The starting design is a nanobody (VHH) of 118 residues, modelled against a largely helical face of its target, a bacterial mRNA interferase toxin of the RelE/StbE family from a type II toxin-antitoxin system. All structures and binding outcomes described here are computed, not measured.

Target sequence: MKRKIEYSPGYLRDAKKIAKKYPHLKKSYTELLDKLSNNPFNPTLRTHPLKGNLEGKYACSLTYELRVVFKLYDDIVHLLDIGSHDEVY

Starting design: DVQLVESGGGLVQPGGSLRLSCVASGFTFNLYAMGWVRQAPGKGLEWVSEIDIVGFIGYADSVKGRFAISRDNAKNTLYLQMNRLKPEDTAVYYCARGELPKGNFDYAGQGTQVTVSS

Modelled complex:
């Protein structure tokens, strides 16, 4: 059931900014990617569907403030963006 | 084919510095986590450091504060700056490639010898 993770160019740009700004989040980030690969609906991720312009996509929590936006396929988690609530919604 | 070619090893006195380089080819370098592992004479492999595709970095406790990993995606090159070297740092150092988000490297180079001795 393990999904492969794919990265959009936009995700990579924003994730590099997050890694530079918050280097202490390495462990949390690594665990989030592992959880997404194993089960994107793991309760600790707080995954929820998005609506409106973002319908068909999901968000999960890296921290209280930081969200990861993704789309699901049968065997792929496609990461679309990462950032604060205001930046990704 | 995947190739990882290490260089920059050598003989150095305790307290000295070396900079290791690893040139990668045969894959899209910027989409893989990269790291360094080492093997001291007669011992098993020891994870040293890693840097992921977005720049999160980890170090083994034994090297933290002395070693600095970096990558240059434009040059397909991984680096390890090693400062304040100790005799116990003597090992063959291997450049390694892995998938996120971990220490399960799937390819390693031929290694470069680092010898720290008076």
């Amino acid at each position: 059931m393990k999904r492969k993770i794919e990265y959009s160019p936009g995700y990579l740009r924003d994730a590099k900014k997050i890694a530079k700004k918050y280097p202490h989040l390495k462990k949390s980030y690594t665990e989030l990617l592992d959880k997404l690969s194993n089960n994107p609906f793991n309760p600790t991720l707080r995954t929820h569907p998005l609506k409106g312009n973002l319908e068909g996509k999901y968000a999960c929590s890296l921290t209280y403030e930081l969200r990861v936006v993704f789309k699901l396929y049968d065997d792929i988690v496609h990461l679309l963006d990462i950032g604060s609530h205001d930046e990704v919604y | 084919d995947v190739q990882l070619v290490e260089s920059g090893g050598g003989l150095v006195q305790p307290g000295g510095s070396l900079r290791l380089s690893c040139v990668a080819s045969g894959f899209t370098f910027n989409l893989y986590a990269m790291g360094w592992v080492r093997q001291a004479p007669g011992k098993g492999l020891e994870w040293v450091s890693e840097i992921d595709i977005v720049g999160f970095i980890g170090y083994a406790d034994s090297v933290k504060g002395r070693f600095a990993i970096s990558r240059d995606n434009a040059k397909n090159t991984l680096y390890l700056q090693m400062n304040r070297l100790k005799p116990e740092d003597t090992a063959v150092y291997y450049c390694a490639r892995g998938e996120l988000p971990k220490g399960n490297f799937d390819y390693a180079g031929q290694g470069t010898q680092v010898t720290v001795s008076s």

Residues are numbered sequentially along each chain, not by an antibody scheme. The binder's CDR2 region supplies most of the interface. Glu50 forms a salt bridge with target Lys26, Ile53 rests on target Tyr7 and Leu12, and Val54 and Phe56 cover a patch running from target Ala15 to Tyr29. From CDR3, Leu100 and Pro101 both reach target Leu33, and Pro101 also meets Asp34.

## Trial 1: Ile53Val and Leu100Ala

Two binder side chains are shortened. Ile53Val trims the residue lying on target Tyr7 and Leu12, and Leu100Ala trims the one on target Leu33. Predicted affinity is higher, and the variant becomes the working design. Val53 keeps Tyr7 but loses Leu12, while Ala100 only grazes Leu33. These reduced contacts do not explain the gain, and neither mutation can be credited alone.

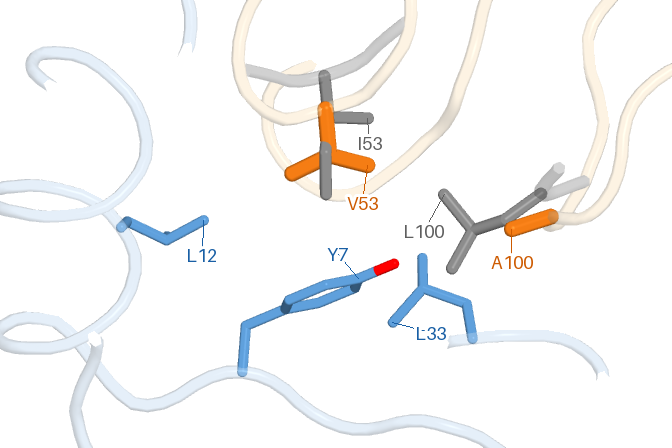
Ile53Val and Leu100Ala, with old side chains in gray, new ones in orange and target Tyr7, Leu12 and Leu33 in blue. Throughout, dashed lines are the polar contacts of just the one model drawn; some don't hold up in repeat predictions, and the text doesn't count them.

## Trial 2: Val54Leu and Ile57Tyr

Val54Leu lengthens a side chain set against target Ala15, Lys16 and Tyr29, and Ile57Tyr puts a ring where isoleucine brushes target Lys26. The variant is predicted to bind far more weakly than the working design and has no reliable placement on the target. One possibility is that leucine overfills the space between the two target helices.

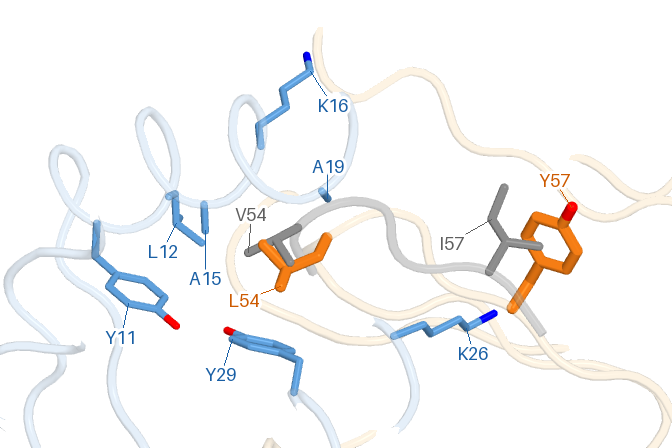
Val54Leu and Ile57Tyr, with target Ala15, Lys16, Lys26 and Tyr29.

## Trial 3: Gly55Pro and Ala100Thr

Gly55Pro and Ala100Thr alter binder residues in slight contact with target Ala19 and Leu33, respectively. Predicted affinity is much lower, and the binding mode becomes uncertain. Glycine can adopt backbone angles closed to proline, so the CDR2 turn may be distorted, although the threonine could also contribute.

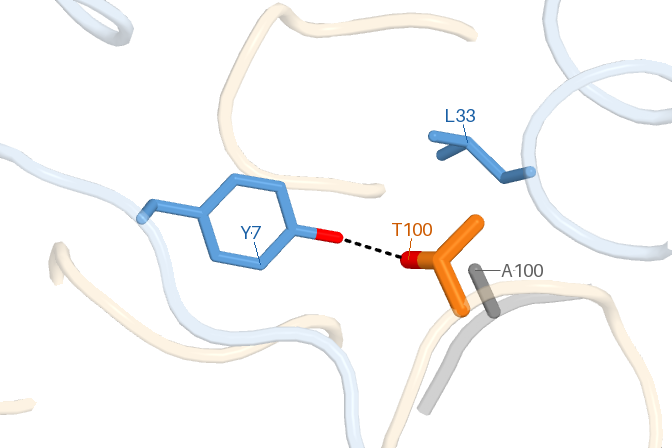
Ala100Thr, with target Tyr7 and Leu33.

## Trial 4: Val53Tyr and Val54Ser

Val53Tyr enlarges the residue on target Tyr7, while Val54Ser places a small polar group where valine meets target Ala15, Lys16 and Tyr29. This pair is predicted to bind much more weakly. No dependable complex emerges to show why. Serine plausibly gives up useful nonpolar surface, and tyrosine may be too bulky for its site.

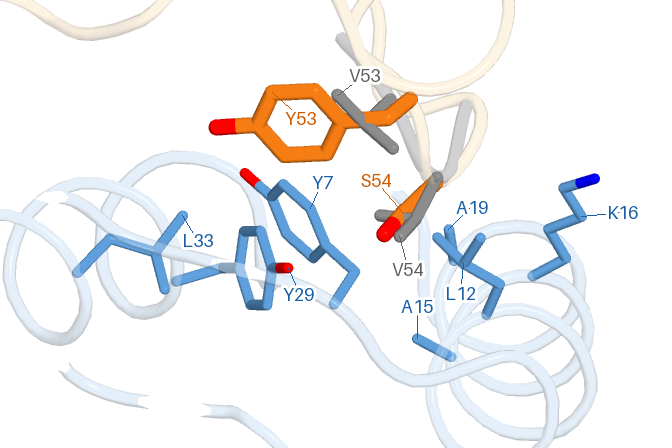
Val54Ser and Val53Tyr laid onto the earlier design's pose, with target Tyr7, Ala15, Lys16 and Tyr29.

## Trial 5: Phe56Gly and Ala100Leu

Phe56Gly removes the ring lying among target Ala19, Pro23, Leu25, Lys26 and Tyr29. Ala100Leu restores the original leucine where alanine skims target Leu33. The result is a far lower predicted affinity, without a well-defined interface. Since the starting design accommodates Leu100, loss of the ring is the likelier cause.

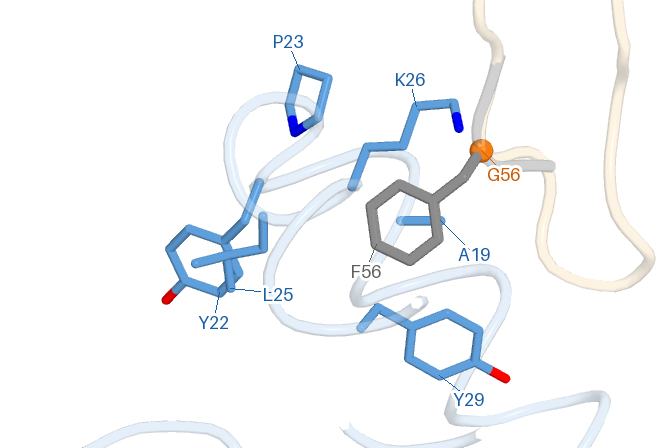
Phe56Gly superposed on the earlier design's pose, with target Ala19, Pro23, Leu25, Lys26 and Tyr29.

## Trial 6: Val53Ile and Phe56Tyr

Val53Ile returns isoleucine to the position on target Tyr7, and Phe56Tyr adds a hydroxyl to the ring seated between target Ala19 and Tyr29. The binder is predicted to bind far more weakly and cannot be placed with confidence. Ile53 is tolerated in the starting design, so suspicion falls on the hydroxyl, which would be costly to bury without a hydrogen-bond partner.

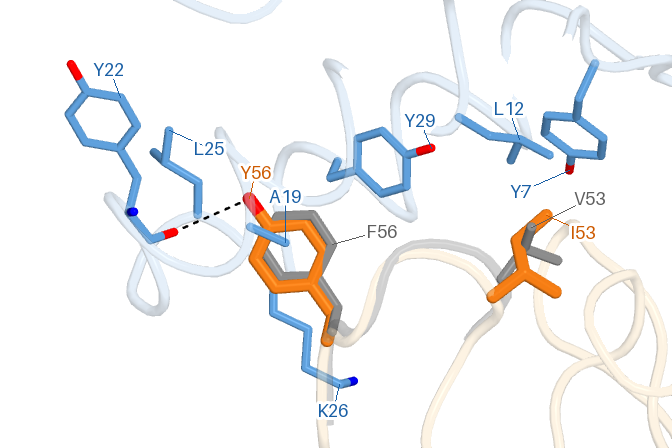
Phe56Tyr and Val53Ile, with target Tyr7, Leu12, Ala19, Leu25 and Tyr29.

## Trial 7: Leu31Ile and Ile57Tyr

In CDR1, Leu31Ile moves the branch point of a side chain that lightly touches target Tyr7 and Leu12. Ile57Tyr accompanies it, at the fringe of target Lys26. Predicted affinity is much lower, and the pose is unresolved. Tyr57 is shared with trial 2, which suggests that it is poorly tolerated, but neither trial isolates it.

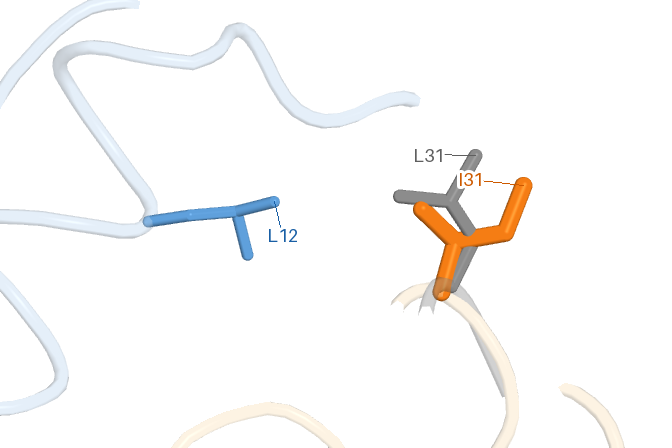
Leu31Ile, with target Leu12.

## Trial 8: Ile57Met and Pro101Gln

Ile57Met puts a flexible chain at the marginal contact with target Lys26, and Pro101Gln replaces the CDR3 proline resting on target Asp34. The variant is predicted to bind more weakly. Met57 remains as peripheral as isoleucine, whereas Gln101 makes no lasting contact with the target. The decline may therefore reflect the loss of proline's contact, or of its restraint on the loop.

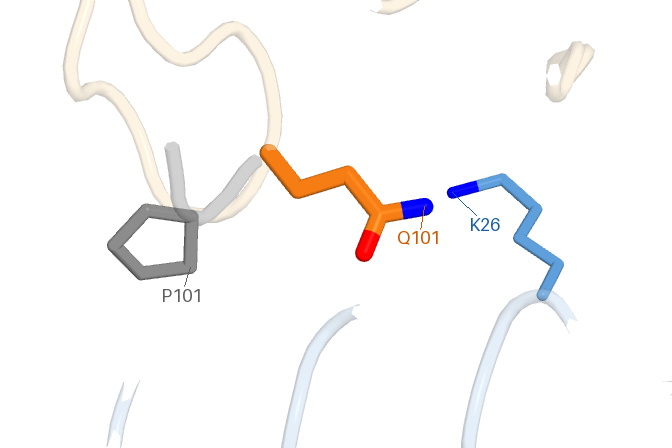
Pro101Gln, with the old binder laid onto the new pose and target Lys26 drawn.

## Trial 9: Val53Tyr and Phe56Leu

Val53Tyr introduces a ring at the contact with target Tyr7, while Phe56Leu removes one from the site lined by target Ala19, Pro23, Leu25, Lys26 and Tyr29. Predicted affinity is far lower, and no trustworthy arrangement of the two proteins is found. Leucine is hydrophobic but may not replace a broad, flat ring. Tyr53, also present in trial 4, could equally be responsible.

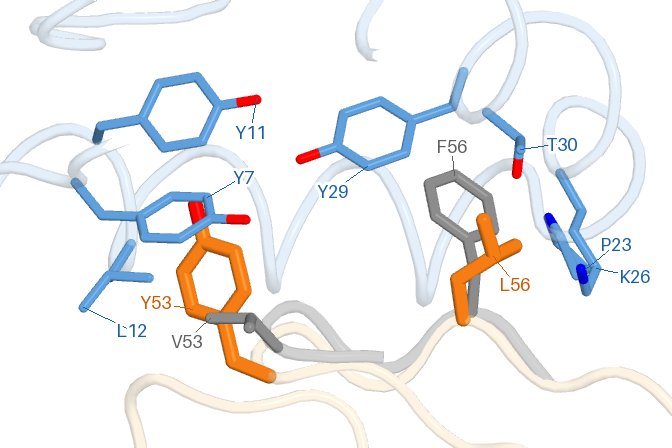
Phe56Leu and Val53Tyr laid onto the earlier design's pose, with target Tyr7, Pro23, Lys26 and Tyr29.

## Trial 10: Val54Trp and Gly58Tyr

Two large aromatics enter CDR2: Val54Trp at the contact with target Ala15, Lys16 and Tyr29, and Gly58Tyr where glycine just reaches target Lys26. With both, the nanobody is predicted to bind much more weakly. Its position is too uncertain to assign contacts, but crowding at 54 would agree with the leucine variant of trial 2.

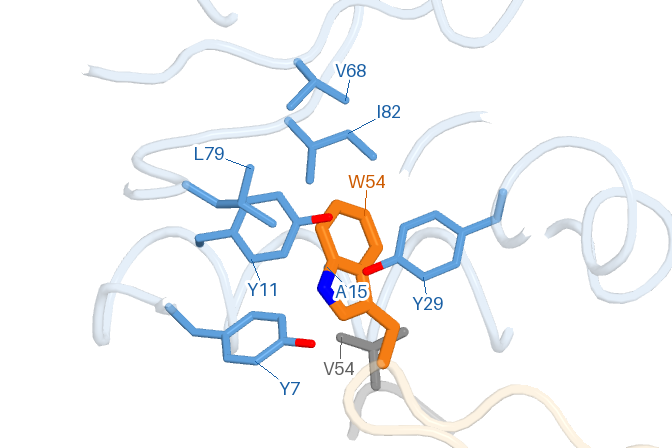
Val54Trp superposed on the earlier design's pose, with target Tyr7, Tyr11, Ala15 and Tyr29.

## Trial 11: Val53Lys and Ile57Tyr

Val53Lys brings a positive charge to the contact with target Tyr7, and Ile57Tyr replaces the isoleucine bordering target Lys26. Predicted affinity is far lower, with no credible docked arrangement. Lysine may suit this nonpolar contact poorly, though the recurring Tyr57 prevents a clean attribution.

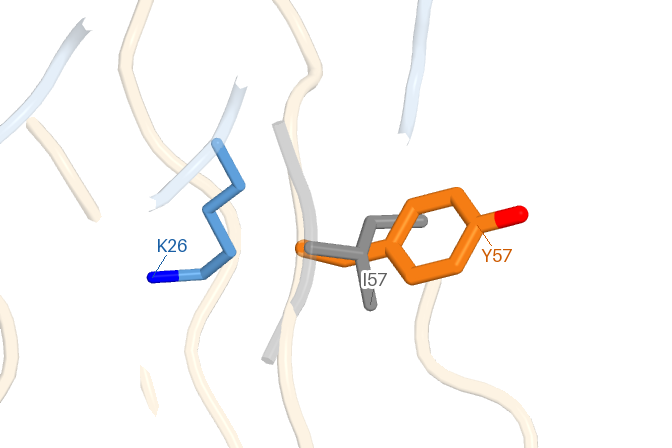
Ile57Tyr laid onto the earlier design's pose, with target Lys26.

## Trial 12: Phe56Met and Gly58Asp

Phe56Met exchanges the ring between target Ala19 and Tyr29 for a flexible thioether, and Gly58Asp adds an acid where glycine grazes target Lys26. The variant is predicted to bind far more weakly. It has no settled pose, and hence offers no evidence of a new salt bridge. Methionine may fill the ring's site poorly, or aspartate may disturb its surroundings.

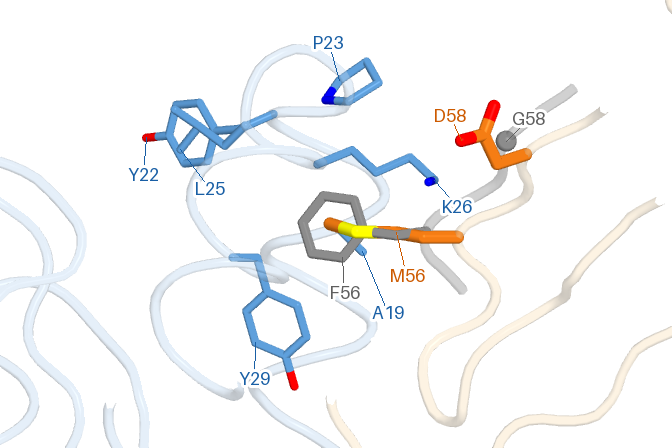
Phe56Met and Gly58Asp, with target Ala19, Pro23, Leu25, Lys26 and Tyr29.

## Trial 13: Ala33Val and Val54Pro

Ala33Val enlarges a CDR1 residue with no persistent target contact, and Val54Pro puts a cyclic side chain where valine meets target Ala15, Lys16 and Tyr29. Predicted affinity is higher, and both mutations join those of trial 1 in the working design.

Pro54 retains Ala15 and Tyr29 but releases Lys16. The new contacts arise elsewhere: binder Asp52 forms a salt bridge with target Lys26 and lies against Tyr29, and binder Glu50 now also packs against that lysine. Proline, compact and nonpolar like valine, may hold CDR2 in a shape that presents these acids better. Val33 could also support the loop from within the binder, so the two effects cannot be separated.

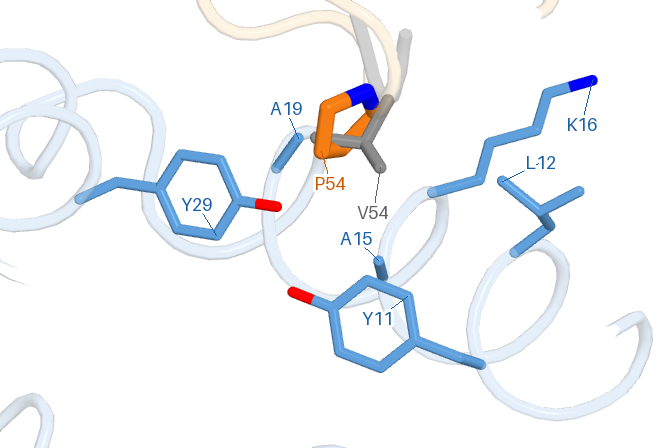
Val54Pro, with target Ala15, Lys16 and Tyr29.

## Trial 14: Pro54Leu and Phe56Tyr

Pro54Leu replaces the proline on target Ala15 and Tyr29. Phe56Tyr modifies a ring that now touches target Ile18 as well as Ala19, Pro23, Leu25, Lys26 and Tyr29. Relative to the new working design, predicted affinity is much lower, and the complex is poorly defined. Both residues appear in earlier losses, consistent with excess length at 54 and an ill-placed hydroxyl at 56.

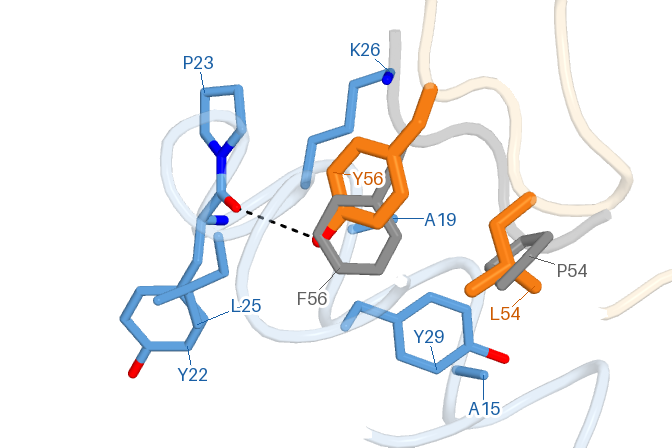
Phe56Tyr and Pro54Leu, with target Ala15, Ala19, Leu25 and Tyr29.

## Trial 15: Phe56Trp and Lys102Ser

Phe56Trp expands the ring in the site spanning target Ile18 to Tyr29, and Lys102Ser shortens a CDR3 residue in glancing contact with target Asp34. The variant is predicted to bind more tightly and becomes the working design.

Trp56 keeps all of phenylalanine's partners and adds a hydrogen bond to the backbone of target Tyr22. Ser102 forms a hydrogen bond with target Lys26. The indole appears to combine a broad aromatic face with a donor positioned for the target's loop, a geometry that tyrosine may not offer. Removing the binder's lysine could also ease repulsion near Lys26, so either mutation may account for the gain.

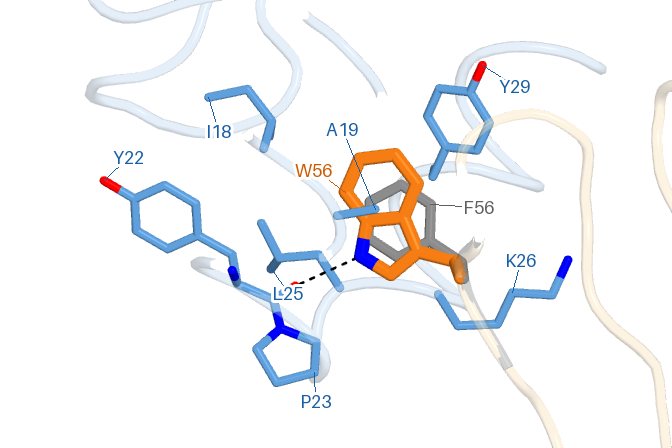
Phe56Trp, with target Ile18, Ala19, Tyr22, Pro23, Leu25, Lys26 and Tyr29.

## Trial 16: Gly58Asp and Ser102Tyr

Gly58Asp and Ser102Tyr both act near target Lys26, which the glycine scarcely reaches and the serine holds by a hydrogen bond. Predicted affinity is far lower. Asp58 finds no stable partner on the target, and Tyr102 lies against target Thr30 and Asp34 without the bond to Lys26. The new packing may not repay that loss, and an unpaired acid could add a cost of its own.

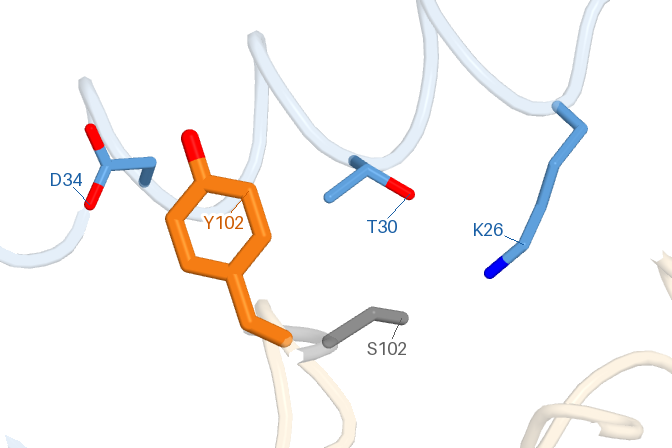
Ser102Tyr, with target Lys26, Thr30 and Asp34.

## The final design and its interface

The best design is that of trial 15, which carries Ala33Val, Ile53Val, Val54Pro, Phe56Trp, Leu100Ala and Lys102Ser. It is predicted to bind far more tightly than the starting design, and its interface is modelled with confidence.

Final design: DVQLVESGGGLVQPGGSLRLSCVASGFTFNLYVMGWVRQAPGKGLEWVSEIDVPGWIGYADSVKGRFAISRDNAKNTLYLQMNRLKPEDTAVYYCARGEAPSGNFDYAGQGTQVTVSS

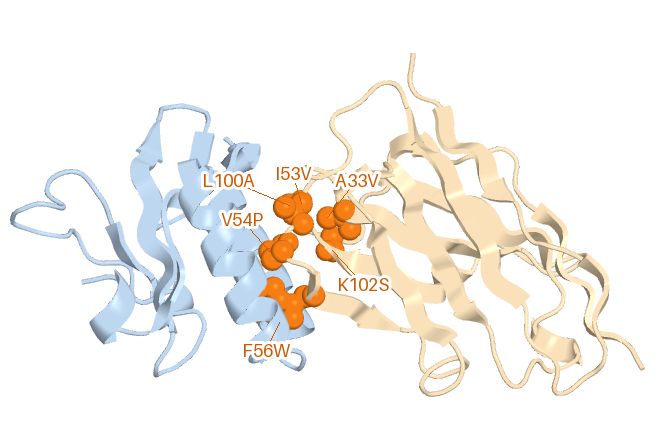
The whole final complex, with the target in pale blue, the binder in pale orange and side chains that differ from the start as orange spheres.

The predictions favor a binder built around two features of this target. One is the site bounded by target Ile18, Ala19, Pro23, Leu25, Lys26 and Tyr29, which takes phenylalanine at binder position 56 or, in the best design, a tryptophan that also bonds to the Tyr22 backbone. The other is the charged end of target Lys26, met by the binder's acidic Glu50 and Asp52 and its small, polar Ser102. Compact nonpolar binder residues complete the interface: Val53 on target Tyr7, Pro54 on Ala15 and Tyr29, Leu31 on Leu12, and Pro101 on Leu33 and Asp34. Alanine suffices at position 100.

Because every trial pairs two mutations, the cautions are provisional. The predictions disfavor binders with glycine, leucine, methionine or tyrosine at 56, leucine, tryptophan or serine at 54, tyrosine or lysine at 53, and tyrosine at 57 or 102. They also favor leaving the binder's Gly55, Gly58 and Pro101 as they are.